# Mutating a minibinder against a HicB family antitoxin

A site built from a helix and the edge of a β-sheet poses several chemical problems at once. The strand edge offers backbone hydrogen bonds, the nonpolar side chains beside it need covering, and the surrounding charges need either partners or water. The target here, a type II toxin-antitoxin system HicB family antitoxin from Lactobacillaceae, presented such a site to a 90-residue minibinder.

Target sequence: MKTVDHIVAYPIIIKYVADNSGYPYLVTIPDLNNSMTEGKSVENAIAMAKDYIGTTSLVEELPKSNYTLPKANKGETVTLIRVNVSEYKRKNDIIS

Starting binder: RVKEILSEIDPSGFTVDYDSDLGVWLGRLDFSISEGDGFIVLERDNGDPNNVDLDDADVYLFPTDPEENSATSILLTEEEEQLIIDFLKQ

Predicted structure:
């Protein structure tokens, strides 16, 4: 790990959707044009969102970080996730 | 604050599972304390499936709103994150 990694941060909104069999936790990432992913639990959804952002960084330039959390509406879980983009790119260079 | 919340929590309910699809360790503890209900999430990327290591985990503390069934994580300092990790490892 280098001393100067590039870390980005974005809010995510996680909503439980009963009809989404096997992956009922629907994640929206507003700063990435409301991109969506899904998870098996809140904790899995957080990890899935981080992976989505990391994968996106390999093919697109990410917007600047956003530390302002939206208000959590009924049934929502809201948090700020941080992604080490430098580390993610290093992992994928090894794989490819 | 974080110390006050931790003083009321029973860490024996803390569970940790490895997600092999993502290569991460995921930890969760649900709690009910005098201030209300909530849960803690730990997430550790690049984990070894044979060796639980939460020292570099991301930490999320979610107080819940019981009427709305909603949660927003509270902002934690690095010191507060380490306090939670150390608490859960005991």
């Amino acid at each position: 790990m280098k001393t100067v990694d590039h870390i980005v941060a974005y809010p995510i909104i996680i909503k439980y959707v009963a009809d989404n069999s096997g992956y009922p936790y629907l994640v929206t990432i507003p700063d990435l044009n409301n991109s969506m992913t899904e998870g098996k639990s809140v904790e899995n959804a957080i990890a899935m969102a981080k992976d989505y952002i990391g994968t996106t960084s390999l093919v697109e330039e990410l917007p600047k970080s956003n530390y302002t959390l939206p208000k959590a509406n009924k049934g929502e879980t809201v948090t700020l996730i941080r992604v080490n983009v430098s580390e993610y790119k290093r992992k994928n260079d090894i794989i490819s | 604050r974080v110390k006050e919340i931790l003083s009321e929590i029973d860490p024996s309910g803390f569970t940790v599972d490895y997600d092999s699809d993502l290569g991460v360790w995921l930890g969760r503890l649900d709690f009910s304390i005098s201030e209300g209900d909530g849960f803690i999430v730990l997430e550790r990327d690049n984990g070894d499936p044979n060796n639980v290591d939460l020292d570099d985990a991301d930490v999320y503390l979610f107080p819940t709103d019981p009427e709305e069934n909603s949660a927003t994580s509270i902002l934690l300092t690095e010191e507060e994150e380490q306090l939670i990790i150390d608490f859960l490892k005991q």

Every structure and every effect on binding described here was computed rather than measured.

In the starting model, binder residues E68, N69, A71 and S73 formed backbone hydrogen bonds along target G75, E76 and V78. The binder's Y60 and F62 covered target I46 and T79, while its E43, D45 and D58 surrounded target K50. The target had an E43 of its own, paired with binder R28.

Each candidate was made from, and compared with, the best design so far, called the template.

## P63M + A71V

Predicted binding was unchanged by P63M + A71V. On the binder's fifth strand, valine kept alanine's backbone bonds to target E76 and V78 and added packing against T77. Binder position 63 made no lasting contact as either residue. The extra packing brought no evident benefit, and the starting design remained the template.

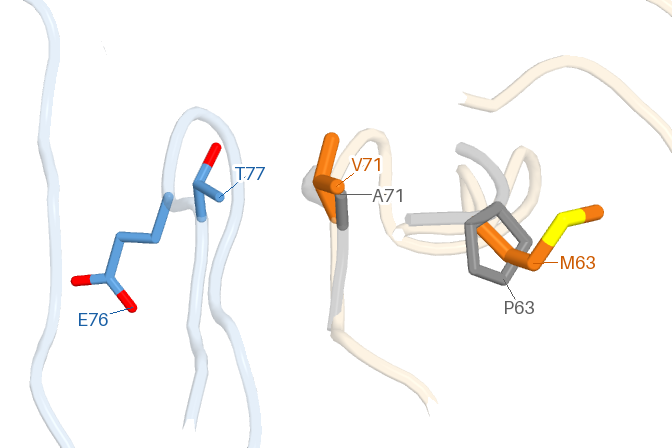
A71V and P63M are shown with target E76 and T77, with old side chains in gray, new ones in orange and target residues in blue. Each close-up shows one of several predicted models, with close polar atoms joined by dashes; the text follows the consensus of the predictions, so the two can differ.

## R28N + F62Y

The candidate R28N + F62Y came out behind in the prediction. Neutral asparagine on the binder's second strand still touched target E43 but could not keep the salt bridge. On the fourth strand, tyrosine gained a hydrogen bond to target T79 and lost phenylalanine's contact with I46. Either loss could have mattered.

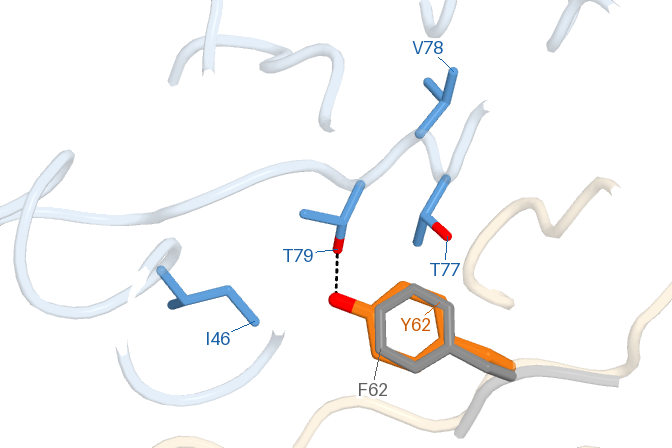
F62Y is shown with target I46, T77, V78 and T79.

## Y60D + T72F

With Y60D + T72F, the modelled interaction got much weaker. Aspartate exchanged the ring's packing on target I46 and T79 for a salt bridge to K50, which binder E43 and D45 no longer engaged. Binder T72 had grazed target L69, A72 and V78, whereas phenylalanine found no steady partner. The whole binder shifted, so the damage could not be traced to one contact.

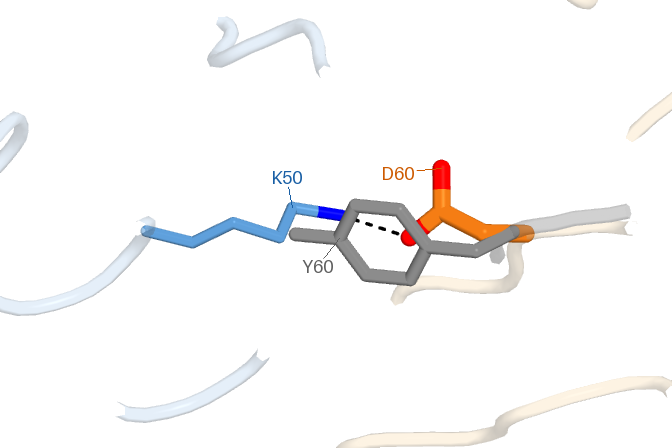
Y60D is shown with target K50, the old binder laid onto the new pose.

## D58Y + Y60W

D58Y + Y60W finished level with the template in the prediction. Tyrosine lay against target K50 in place of a salt bridge. Tryptophan retained target I46 and T79, reached K50 and I81, and hydrogen-bonded to T79 and the L80 backbone. Those gains may have offset the lost charge pair, but the template stayed.

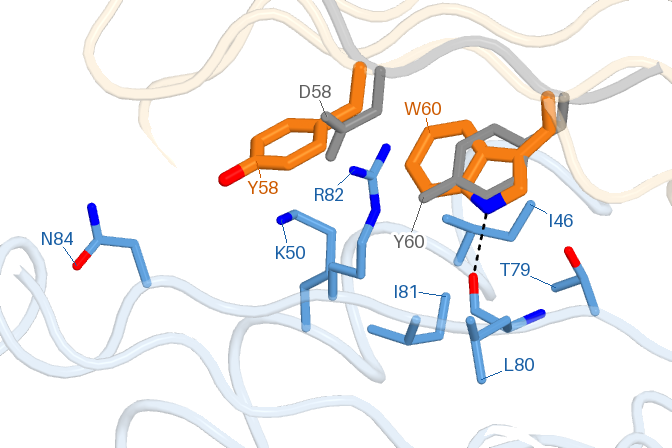
Y60W and D58Y appear with target residues including I46, K50, T79, L80 and I81.

## D58E + A71S

The pair D58E + A71S left predicted binding about the same. The longer acid still paired with target K50, and serine preserved the bonds to target E76 and V78, which used only its main chain. Both mutations conserved the existing chemistry.

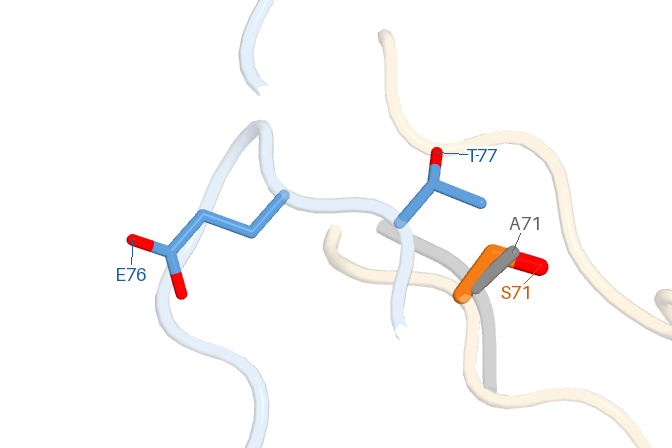
A71S is shown with target E76 and T77.

## V41I + I85K

V41I + I85K was predicted to bind about as well as the template. On the third strand, valine had touched target E43, and the larger isoleucine also reached V42 and I46. Position 85, in the binder's second helix, remained out of steady contact. Wider nonpolar coverage did not earn this pair an advantage.

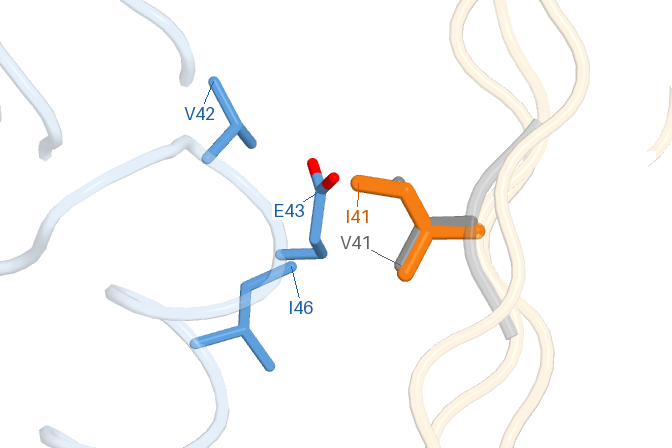
V41I appears with target V42, E43 and I46.

## L26F + F62Y

Predicted binding was reduced by L26F + F62Y. Phenylalanine on the second strand added target A47 to leucine's contacts with E43 and N44. Binder Y62 again gave up target I46 while bonding to T79, and neighbouring Y60 lost its T79 contact. Two unfavourable candidates now shared F62Y, suggesting that the hydroxyl disturbed this aromatic patch, although it was never tested alone.

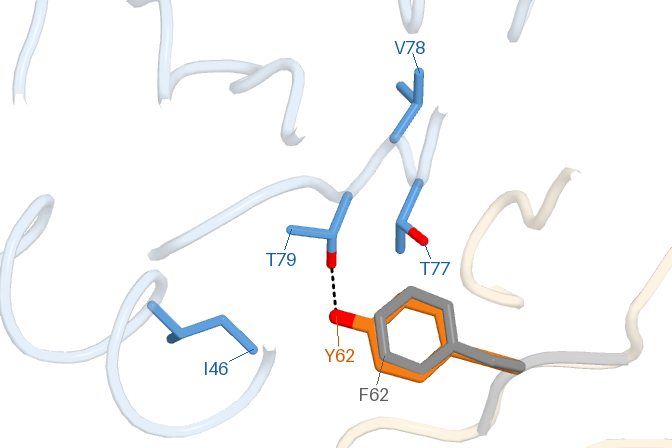
F62Y is drawn with target I46, T77, V78 and T79.

## Y60D + N69D

The prediction hardly moved for Y60D + N69D. Binder D60 only brushed target I46 and T79, which the ring had covered, while D69 kept the loop's backbone bond to target G75. Losing Y60 was therefore tolerable here. The earlier large setback probably involved T72F or its combination with Y60D.

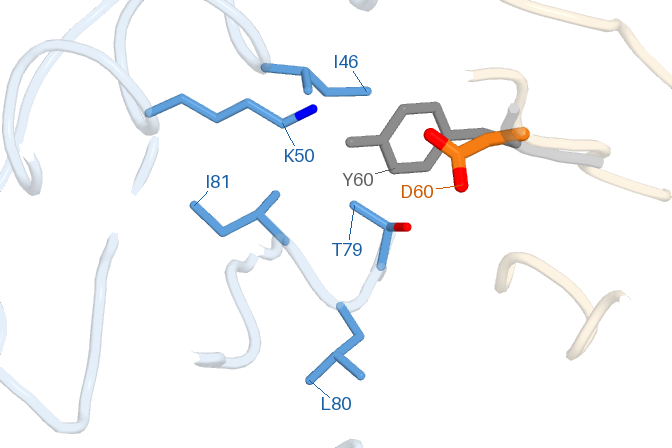
Y60D appears with target I46, K50, T79, L80 and I81.

## R28N + S73A

With R28N + S73A, the modelled interaction held steady. The salt bridge to target E43 disappeared, as did serine's hydrogen bond to target T79. Alanine still rested against T79 and kept its backbone bond to V78, and binder L75 gained contacts with target L69 and L80. The lost polar contacts may have contributed little, or the new packing may have compensated.

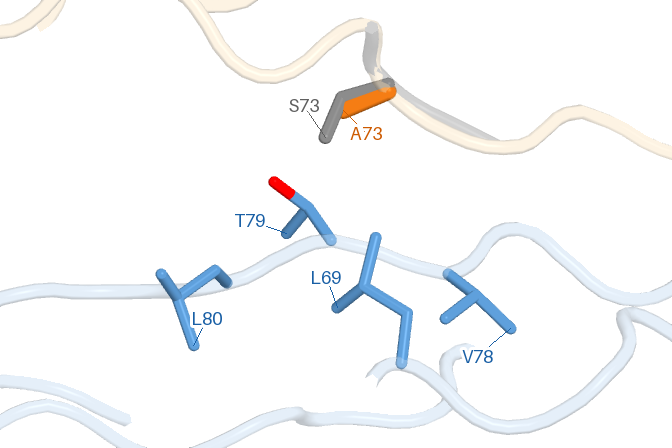
S73A is shown with target L69, V78, T79 and L80.

## L22M + E68Y

L22M + E68Y made no appreciable difference to predicted binding. Methionine covered target A47, M48 and D51, just as the similarly sized leucine had. In another binder loop, tyrosine kept the backbone bond to target G75 and added packing against K74, without an evident return.

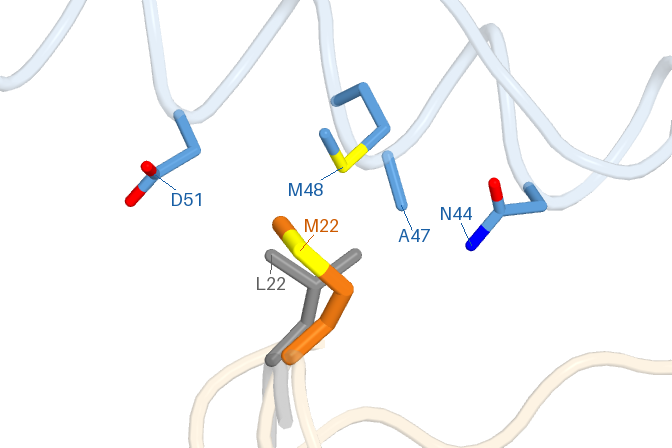
L22M is drawn with target N44, A47, M48 and D51.

## D21N + E43D

The candidate D21N + E43D was predicted to bind neither better nor worse. Shortening binder E43 removed its packing against target A47 and K50 but preserved the K50 salt bridge. Binder position 21 had no steady partner before or after. Charge appeared to matter more than length at binder position 43.

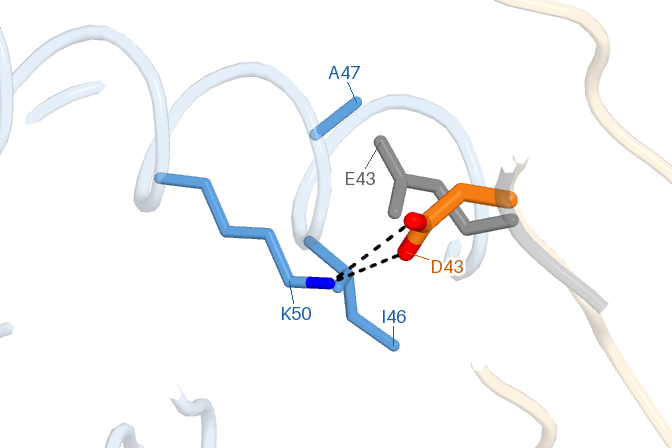
Binder E43D is shown with target I46, A47 and K50.

## D21Q + S70R

Predicted binding stayed level with D21Q + S70R. Serine had only skimmed the target loop, whereas the long arginine lay against target A72 and N73 and bonded to the A72 backbone. Binder Q21 made no lasting contact. The cost of ordering a flexible side chain may have cancelled the gain.

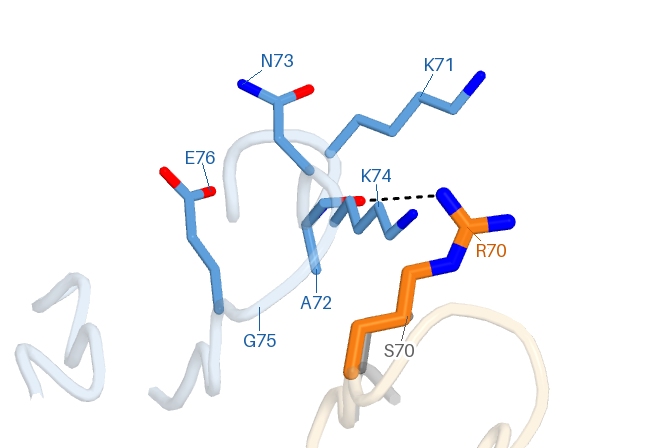
S70R appears with target residues K71 through E76.

## F39W + S73N

F39W + S73N was predicted to bind worse. Tryptophan touched target V42 as phenylalanine had, and asparagine reproduced serine's contacts with target V78 and T79. Elsewhere, binder L26 lost target N44 and binder L75 gained target L80. Both new side chains were larger, but the contacts did not explain the decline.

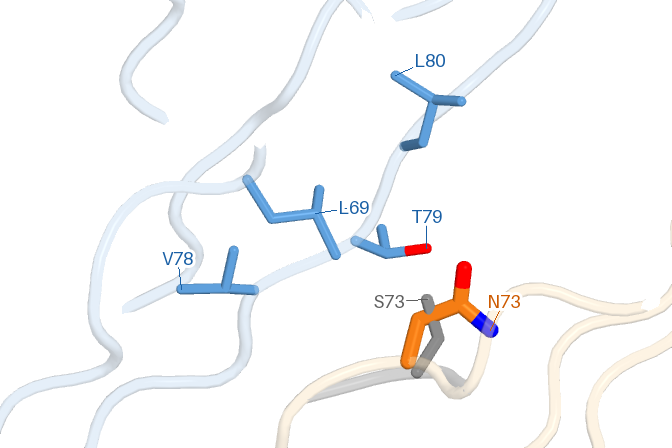
S73N is shown with target L69, V78, T79 and L80.

## R28L + E43R

The modelled interaction got weaker with R28L + E43R. Leucine kept contact with target E43 without the salt bridge. At binder position 43, arginine still lay against target A47 and K50 but put a positive charge beside that lysine. Repulsion was a plausible cause, since loss of the R28 charge had once been tolerated.

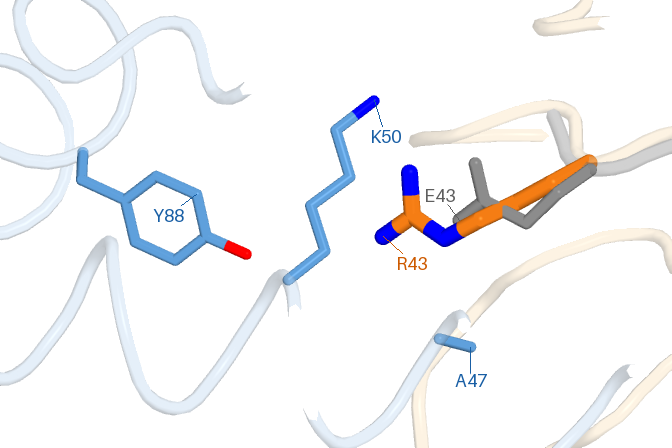
Binder E43R is drawn with target A47, K50 and Y88.

## I33T + E68L

I33T + E68L came out ahead in the prediction and became the template. Binder position 33, on the second strand, had no steady target contact either way, and leucine kept glutamate's backbone bond to target G75. The unchanged contacts offered no explanation. Leucine might have suited the aliphatic stem of nearby target K74, but tyrosine had touched that residue without benefit, and I33T could have acted indirectly.

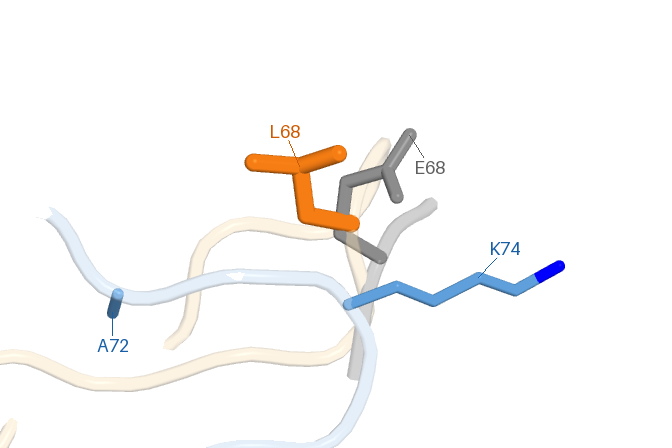
E68L is shown with target A72 and K74.

## R28N + L68W

Against the new template, R28N + L68W reduced predicted binding and was not kept. Asparagine again forfeited the salt bridge to target E43. Tryptophan retained the bond to target G75 and leaned on K74. Either mutation could have been responsible, though once more an aromatic contact with K74 came without a net gain.

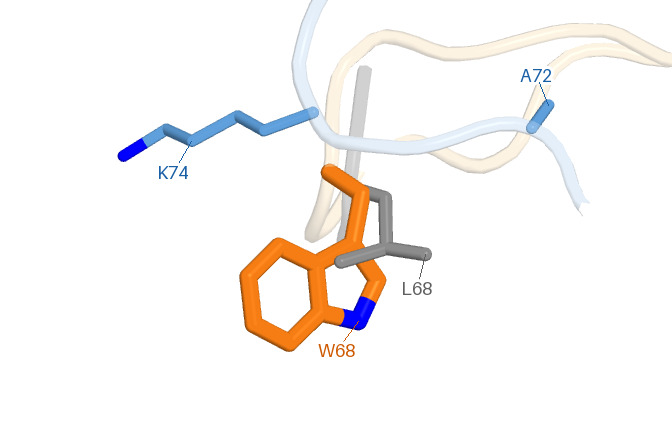
L68W appears with target A72 and K74.

## R1M + L26G

Predicted binding improved with R1M + L26G, and both mutations joined the template. The binder's first residue had no steady contact in either form. Leucine had rested on target E43 and N44, while glycine scarcely reached E43.

Other contacts rearranged. Binder V24 took over target A47 from L22, binder E43 reached target I46, and binder R44 paired with target E87, while R28 lost its salt bridge. Removing a side chain may have let the sheet settle differently against the helix, although L26G was not tested separately.

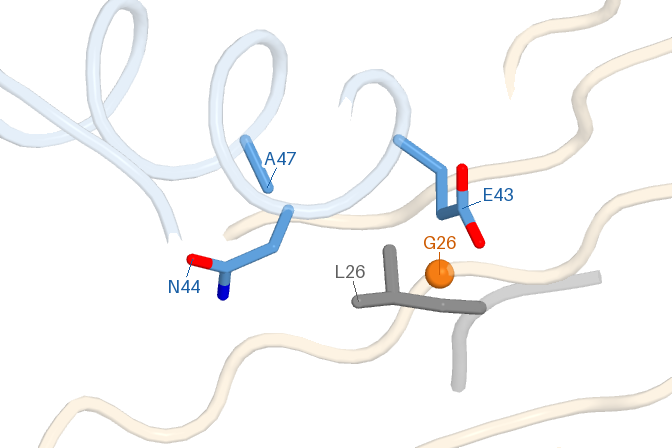
L26G is shown with target E43, N44 and A47.

## T64I + A71V

T64I + A71V fell behind that template in the prediction. Valine again added target T77 to its backbone contacts with E76 and V78, and binder loop position 64 remained without a steady partner. The contacts did not account for the loss. A71V had earlier belonged to a neutral pair, so T64I or the altered template may have mattered.

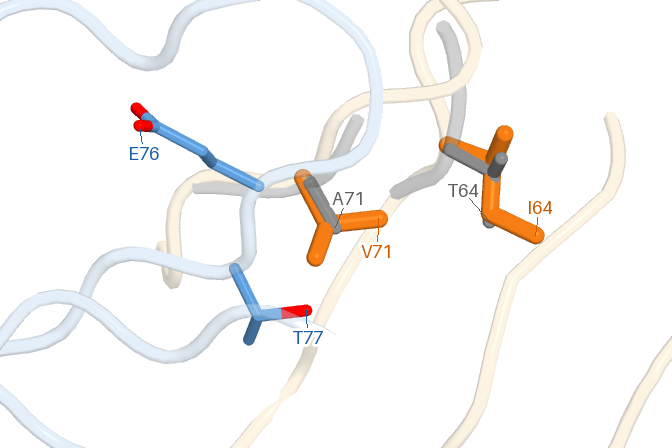
A71V and T64I are drawn with target E76 and T77.

## R1M + L26G + I33T + E68L

The best design carried R1M + L26G + I33T + E68L. It was predicted to bind better than the start, and its interface was modelled with confidence.

Final binder: MVKEILSEIDPSGFTVDYDSDLGVWGGRLDFSTSEGDGFIVLERDNGDPNNVDLDDADVYLFPTDPELNSATSILLTEEEEQLIIDFLKQ

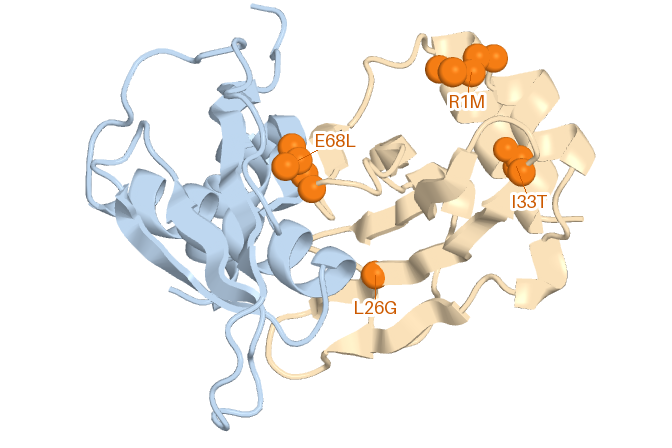
The whole final complex is shown with the target in pale blue, the binder in pale orange and the side chains that differ from the start as orange spheres.

## What the target asked of a binder

The predictions favored a binder whose positions 68, 69, 71 and 73 paired through the backbone with target G75, E76 and V78. These bonds survived many side-chain changes. Beside them, binder Y60 and F62 covered target I46 and T79, and binder F39 covered target V42. Position 60 accepted very different residues in some pairings, while phenylalanine looked preferable to tyrosine at 62.

Around target K50, the favored design kept acids at binder positions 43, 45 and 58, with either acid tolerated at 43 and 58. Binder R44 and N46 supplied polar partners for target E87. It also had glycine at 26, V24 against target A47 and L68 against target K74, although the glycine and leucine each arrived with a second mutation.

The predictions argued against a positive charge at binder position 43 and for caution with extra bulk at 39, 72 and 73 or with replacing R28, all on evidence from paired mutations. Added contacts were a poor guide, since larger side chains often touched more of the target without improving predicted binding.